The target is a nucleotidyltransferase family protein from Bacillaceae, possibly a single domain of it. The site lies on its N-terminal helix and the neighbouring loops and strands, and the binder is a 124-residue nanobody. Nothing here is measured at the bench: structures and effects on binding all come from a model.

Target sequence: MQKFVIERVANALNKEGIFWGIGGSHVLYKNGLGIQPNDIDLMIRIEDAKKAIDVMDRIAEEVPTERKAPFKTKSFKTYQMGSTSVDFMAGFALENDSGIYELILDQQSITYDHFHTPYTSLEDWFILYQLIPKKGEKADLIESYWKEYGVESPFLLERAFNQPLPERVKKRIHKCLSLKR

Starting nanobody: QVQLQESGGGLVQAGGSLRLSCAASGRTFSLVGMGWFRQAPGKEREFVAAVDFSSGTTYYADSVKGRFTISRDNAKNTVFLQMNSLKPEDTAVYYCAGEAEEEYGGSDGDDLYWGKGTQVTVSS

A model of the two together, with the target as the first chain:
Amino acid sequence: MQKFVIERVANALNKEGIFWGIGGSHVLYKNGLGIQPNDIDLMIRIEDAKKAIDVMDRIAEEVPTERKAPFKTKSFKTYQMGSTSVDFMAGFALENDSGIYELILDQQSITYDHFHTPYTSLEDWFILYQLIPKKGEKADLIESYWKEYGVESPFLLERAFNQPLPERVKKRIHKCLSLKR
Amino acid sequence: QVQLQESGGGLVQAGGSLRLSCAASGRTFSLVGMGWFRQAPGKEREFVAAVDFSSGTTYYADSVKGRFTISRDNAKNTVFLQMNSLKPEDTAVYYCAGEAEEEYGGSDGDDLYWGKGTQVTVSS
């Protein structure tokens, strides 16, 4: 059911001109990495948050959301669509020892499929999964993929240096940028 | 593994009705839902409606909500799309789609089984 739910959400959000993308495990799954996810992550540009909430409130049922460290996301909601859980995150951000790291959503970080459904990048999720507790294995899957195929969008990794990151993350980005091209 | 067969398309005047059927065969026990997409000439294929087999929840594109109804046969392997108050803008090839839980790893984002499509033409 997740594919049909994704397409329903995309139909509603795209109609209103909202800038967004599918995030999290569905980005890995789309690229042949990991198992089929249990839920759907919607990454929303903060400027579109109000409009996007109005859309989601119309098509889905909001359920209680637990806020956990290190999330500094400006709008974090959870929706239920039938049997499918949908996480809504506008202005996605994570705290780390060096400061707050923000997901930048722009034309360079989004890829559309043939249904016109937008997906966020492996490059961004490689960084984000290193900052989310207990998600480092997902970053390892992305790195292993790049060892064979190379990094597709090196500039997305390069611009991450403009934001606060732990030294261990910065070193790992440099290592991935040195992989075969 | 899953085969989908559409029927019920045709020519109808604006304001009229049509009922599409989709019969699933093969490994149908793996299906978690079925739905409909449509494609007009020169446009991308778009979502129309779907039904979740576990919860019975139905979903509709905004353009068809209130006019179209998706339902499932008690035999569980056939879904229907009742299309009322048809408009010329509804003219398209309608594709049945099925989602199965046995999908392993990602593909190019095309994890659905597809029927061959049925033409619906709404004349003014």

Residues are numbered sequentially along each chain, without an antibody numbering scheme. Each mutant is built on the running best and compared with it, beginning with the starting nanobody.

The Ala97→Gly variant is predicted to lose much of its affinity for the target. Ala97, at the base of CDR3, rests its methyl group on the target's Phe4, and without it the model cannot place the nanobody reliably. Glycine removes a hydrophobic contact and loosens the backbone, and either could matter. The starting design stays.

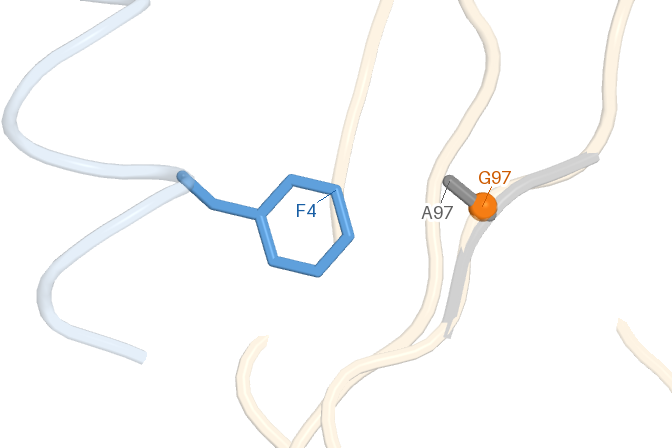
Ala97→Gly beside the target's Phe4, with the mutant overlaid on the earlier pose; in the close-ups the old side chain is gray, the new one orange and target residues blue. Throughout, dashed lines are the polar contacts of just the one model drawn; a bond that most other predictions lack is treated as absent in the text.

Next door, Gly98→His is a large predicted regression from the running best. Gly98 only grazes the target's Phe4, and the histidine mutant has no trustworthy pose. There may be too little room for a ring at the foot of this loop, so glycine stays.

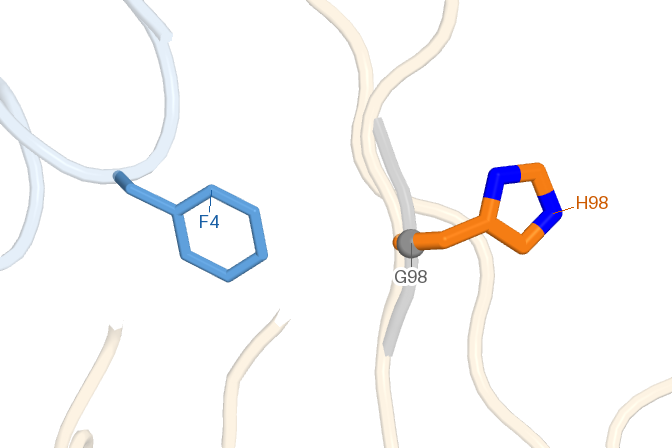
Gly98→His near the target's Phe4, with the mutant overlaid on the earlier pose.

With Tyr104→Ser, computed affinity increases. This CDR3 tyrosine merely brushes the target's Tyr29, and serine makes no lasting contact, but the binder's Asp111 now settles against Tyr29. Removing a bulky, little-used ring plausibly lets the loop sit better. This mutant becomes the running best.

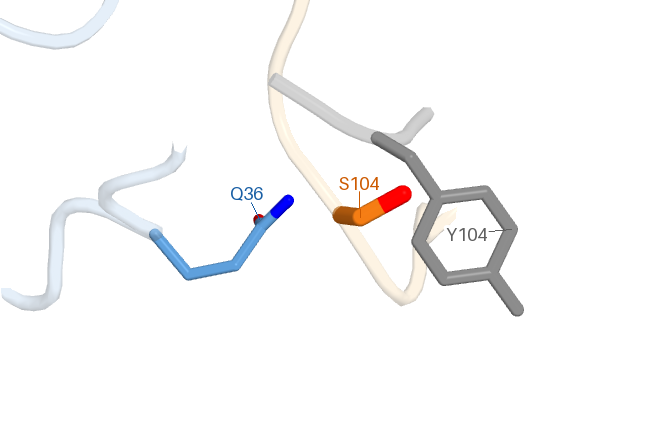
Tyr104→Ser, shown with the target's Gln36.

For this binder, Tyr59→Asn/Asp110→Gln is expected to hinder binding. Tyr59 in CDR2 lies against the target's Met1, Val5, Arg8 and Met81, and hydrogen-bonds to the backbone of Met81 and Gly82. The shorter asparagine reaches only Arg8, though it does hydrogen-bond there. In CDR3, Gln110 gives up the aspartate's contacts with the target's His114 and Phe115. The binder's Val32 and Asp62 also lose contacts, while its Glu102 gains a hydrogen bond to the target's Tyr29. The missing ring is a likely cause, but the changes cannot be separated, and neither is kept.

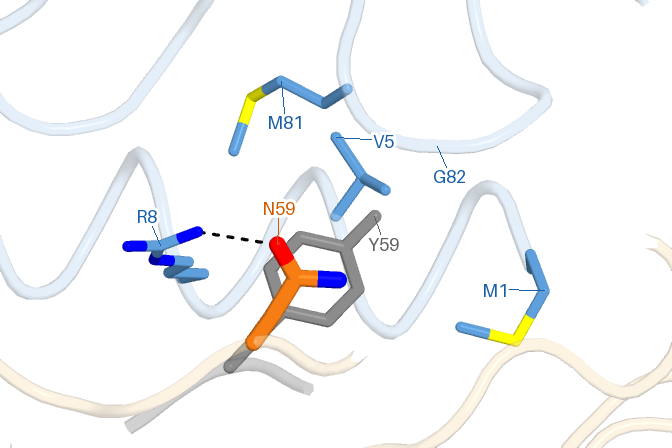
Tyr59→Asn among the target's Met1, Val5, Arg8, Met81 and Gly82.

The Asp52→Glu/Ala100→Lys variant should gain affinity, according to the model. In CDR2, Glu52 does what aspartate did, touching the target's Met1 and hydrogen-bonding to both the backbone and side chain of Ser83. Position 100 in CDR3 has no stable target contact with either residue. The contacts therefore do not explain the gain, and both changes are carried forward.

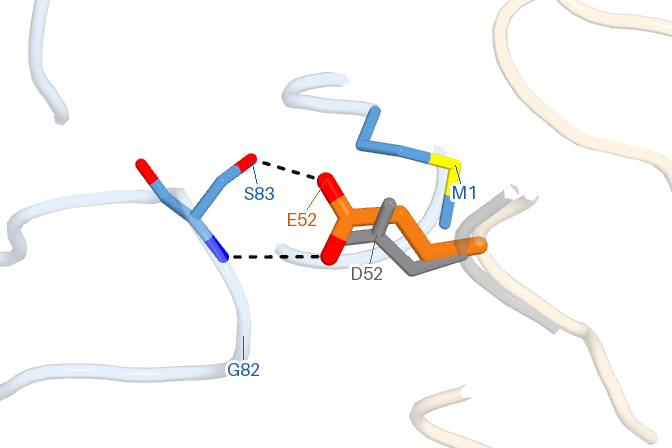
Asp52→Glu with the target's Met1, Gly82 and Ser83.

Glu99→Ile marks a steep predicted drop from the running best. Glu99 in CDR3 hydrogen-bonds to the target's backbone from Met1 through Phe4. The first turn of a helix has unpaired amide NH groups and a partial positive charge, which makes a carboxylate a natural cap. Isoleucine cannot accept those bonds, which probably explains why the model finds no convincing pose. Glutamate stays.

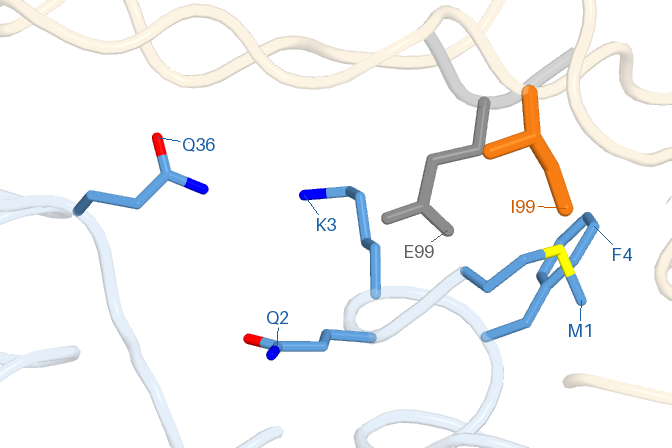
Glu99→Ile with the target's Met1, Gln2, Lys3, Phe4 and Gln36.

For Glu52→Leu/Ser55→Leu, modelled affinity decreases sharply, and the nanobody's placement becomes uncertain. Of these CDR2 residues, Ser55 only skims the target's Gly82, whereas Glu52 hydrogen-bonds to Ser83. Leucine cannot replace those bonds, making position 52 the likelier culprit, though added bulk at 55 may contribute. Both changes are dropped.

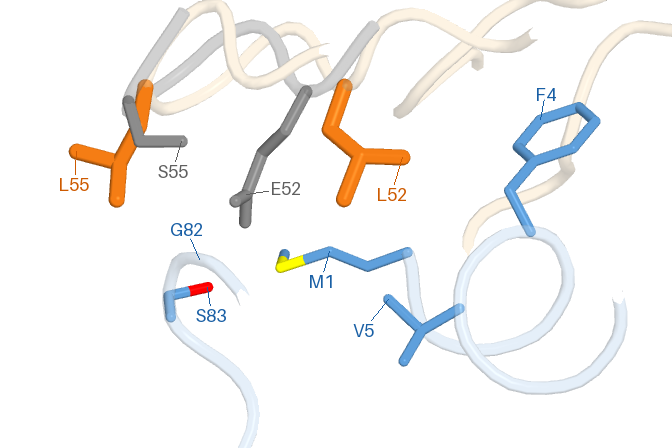
Glu52→Leu/Ser55→Leu with the target's Met1, Phe4, Val5, Gly82 and Ser83.

Gly109→Leu is predicted to be roughly binding-neutral. This CDR3 glycine is in faint contact with the target's Tyr29, and leucine finds no steady partner. A hydrophobic side chain presumably earns nothing unless it has a surface to cover. The running best is unchanged.

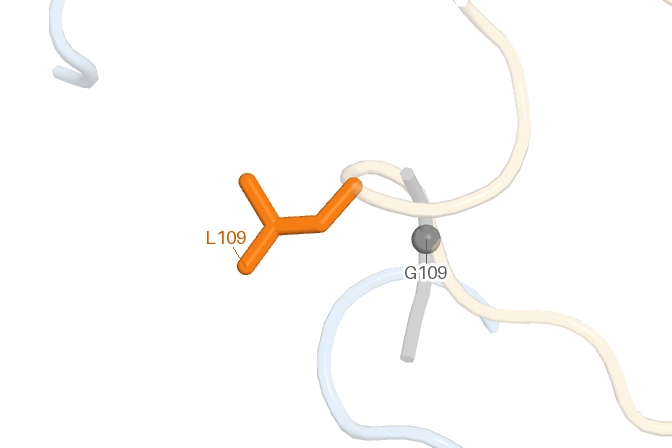
Gly109→Leu, with the earlier binder overlaid on the new pose and no target residue near enough to draw.

The Gly105→Leu/Gly109→Pro variant is expected to lose a great deal of affinity. In CDR3, Leu105 loses the glycine's light touch on the target's Gly34 and Ile35, while Pro109 just grazes Tyr29 and Lys30. Such small shifts in contact do not account for the result. Since position 109 tolerates leucine, proline's backbone restriction or the leucine at 105 may disturb the loop's shape. Neither is kept.

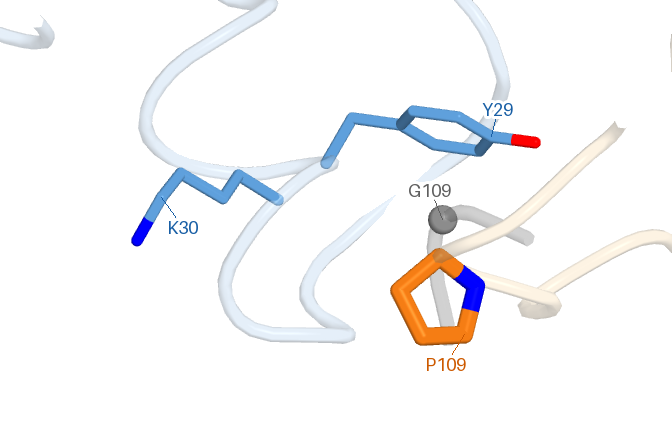
Gly109→Pro beside the target's Tyr29 and Lys30.

Glu102→Pro/Leu112→Phe, both in CDR3, is a predicted improvement on the running best. Glu102 lies against the target's Gln36, whereas proline packs against Tyr29 and Pro37. Phe112 keeps the leucine's contacts with the target's Lys3 and Phe4 and also reaches Phe115, extending an aromatic cluster.

The loop also makes new hydrogen bonds through its backbone: Glu103 and Ser107 to the target's Tyr29, and Ser104 to Ile35. The binder's Asp111 lets go of Tyr29. Proline may steady the loop while phenylalanine covers more hydrophobic surface, but neither is tested alone. Both join the running best.

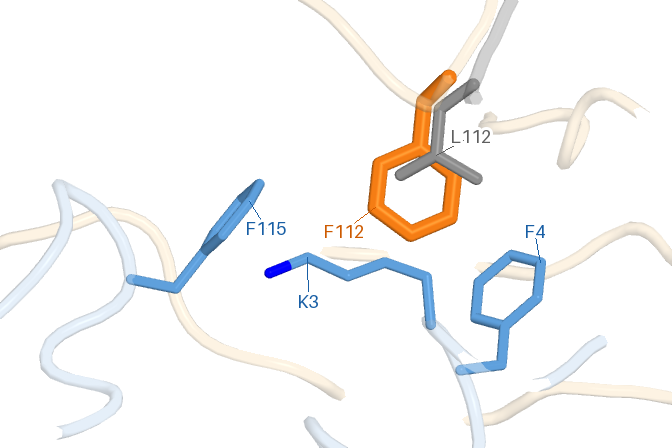
Leu112→Phe with the target's Lys3, Phe4 and Phe115.

With Gly33→Tyr/Tyr59→Phe, computed affinity decreases. Gly33 in CDR1 hardly touches the target, while tyrosine there packs against Phe4 and Val5 and hydrogen-bonds to Thr84. The binder's Phe59 still meets the target's Val5, Arg8 and Met81, but it loses Met1 and, lacking a hydroxyl, the bonds to the Met81 and Gly82 backbone. CDR3 also shifts, gaining a backbone bond to the target's Gly34 but losing those made by Glu103 and Ser104. The new contacts apparently do not repay the losses, and both changes are set aside.

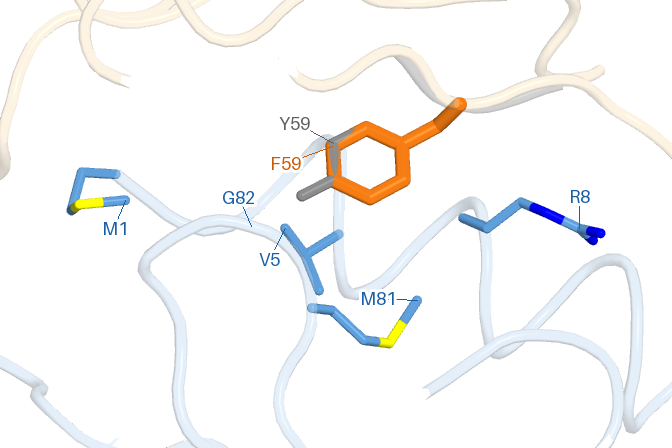
Tyr59→Phe among the target's Met1, Val5, Arg8, Met81 and Gly82.

For this binder, Glu52→Ser is predicted to hinder binding severely. Serine still touches the target's Met1 but makes no hydrogen bonds to Ser83. The binder's Val32, Phe37 and Thr57 lose their respective contacts with the target's Met1, Phe115 and Gly82, although its Phe47 gains a backbone bond to Asn11. This change isolates position 52. Aspartate and glutamate both bond to Ser83 while serine and leucine fare badly, which suggests that the position needs a carboxylate. Glu52 stays.

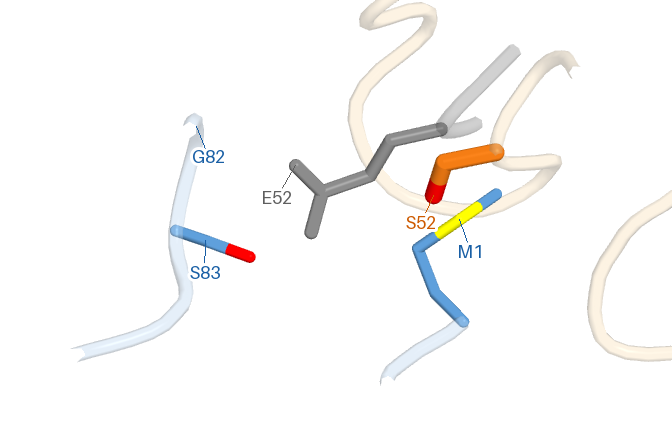
Glu52→Ser with the target's Met1, Gly82 and Ser83.

The Ala50→Trp/Tyr59→Phe variant should lose affinity heavily, by the model's estimate, and has no dependable pose. Ala50 in CDR2 sits directly against the target's Phe4, where tryptophan is probably too large. Phe59 again lacks the hydroxyl, but the earlier mutant carrying it still docks, so crowding at 50 is a reasonable suspect. Neither change is retained.

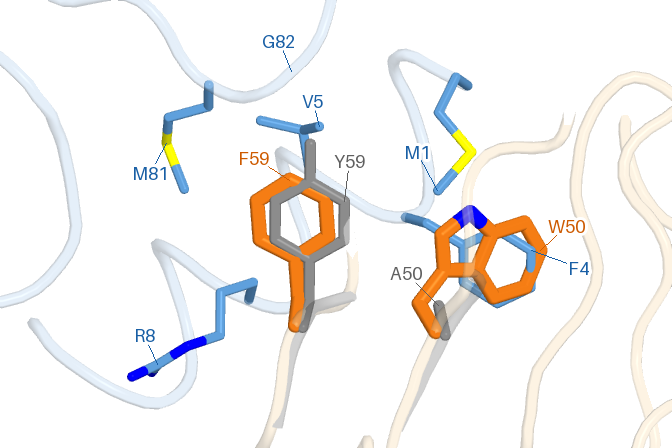
Ala50→Trp/Tyr59→Phe with the target's Met1, Phe4, Val5, Arg8, Met81 and Gly82, with the mutant overlaid on the earlier pose.

Gly35→Val/Glu103→Trp is a major predicted regression, with no clear docking position. Gly35 in CDR1 lies at the edge of the target's Phe4, where a branched side chain could intrude. Glu103 in CDR3 bonds to the target's Tyr29 through its backbone, which tryptophan could also do unless its bulk reshapes the loop. Either change could be responsible, and both are dropped.

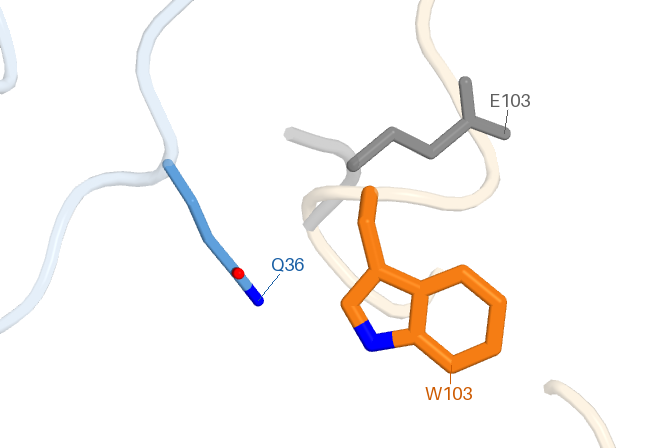
Glu103→Trp near the target's Gln36, with the mutant overlaid on the earlier pose.

With Pro102→Ile/Gly105→Lys, modelled affinity is approximately maintained. Ile102 trades the proline's contacts with the target's Tyr29 and Pro37 for Gln36, and Lys105 brushes Lys3 and Tyr29 instead of the stretch from Gly32 to Gly34. The backbone bonds from the binder's Glu103, Ser104 and Ser107 disappear without evident cost, so this CDR3 arrangement seems dispensable, and position 105 can accept a side chain. The running best stands.

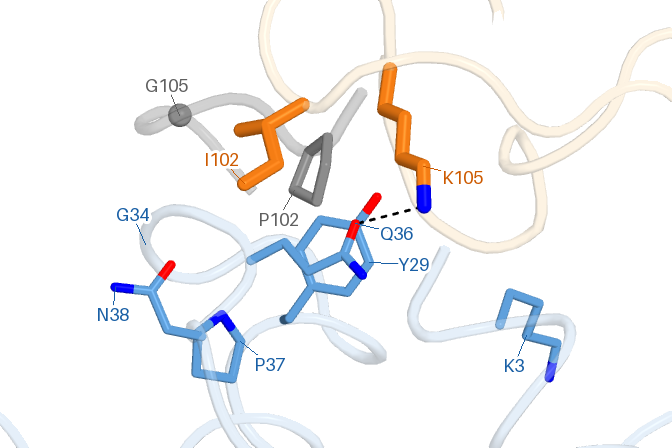
Pro102→Ile/Gly105→Lys with the target's Lys3, Tyr29, Gly34, Gln36, Pro37 and Asn38.

The best design overall carries Asp52→Glu/Ala100→Lys/Glu102→Pro/Tyr104→Ser/Leu112→Phe. It is predicted to bind far better than the starting nanobody, and its interface is modelled with confidence.

Final nanobody: QVQLQESGGGLVQAGGSLRLSCAASGRTFSLVGMGWFRQAPGKEREFVAAVEFSSGTTYYADSVKGRFTISRDNAKNTVFLQMNSLKPEDTAVYYCAGEKEPESGGSDGDDFYWGKGTQVTVSS

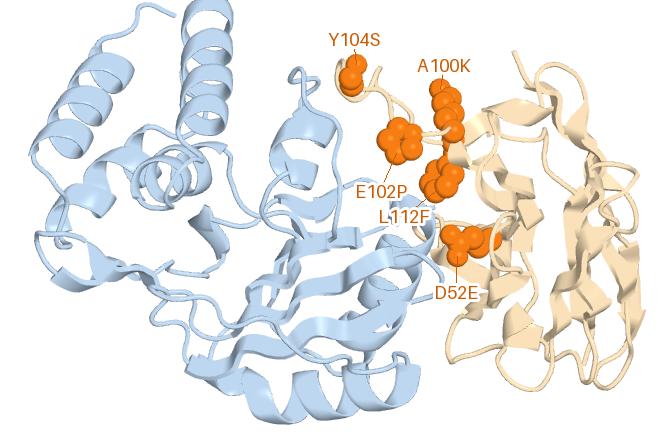
The final complex, with the target pale blue, the binder pale orange and the side chains that differ from the start as orange spheres.

The predictions favor a binder that fits closely around the target's Phe4. That means alanines at binder positions 50 and 97 and glycines at 35 and 98, with Phe37, Phe47, Phe112 and Trp114 forming an aromatic surface across the target's Phe4 and Phe115. They also favor a carboxylate at 99 to cap the target's helix, another at 52 to hold its Ser83, and tyrosine at 59 for both ring packing and hydrogen bonding. The binder's Asp62 forms salt bridges with the target's Arg8 and Arg58, though no mutant tests it.

The middle of CDR3 appears more forgiving, with serine preferred to tyrosine at 104 and either proline or isoleucine accommodated at 102. The predictions argue against removing either carboxylate or the methyl at 97, adding bulk to the small residues around the target's Phe4, and pairing leucine at 105 with proline at 109.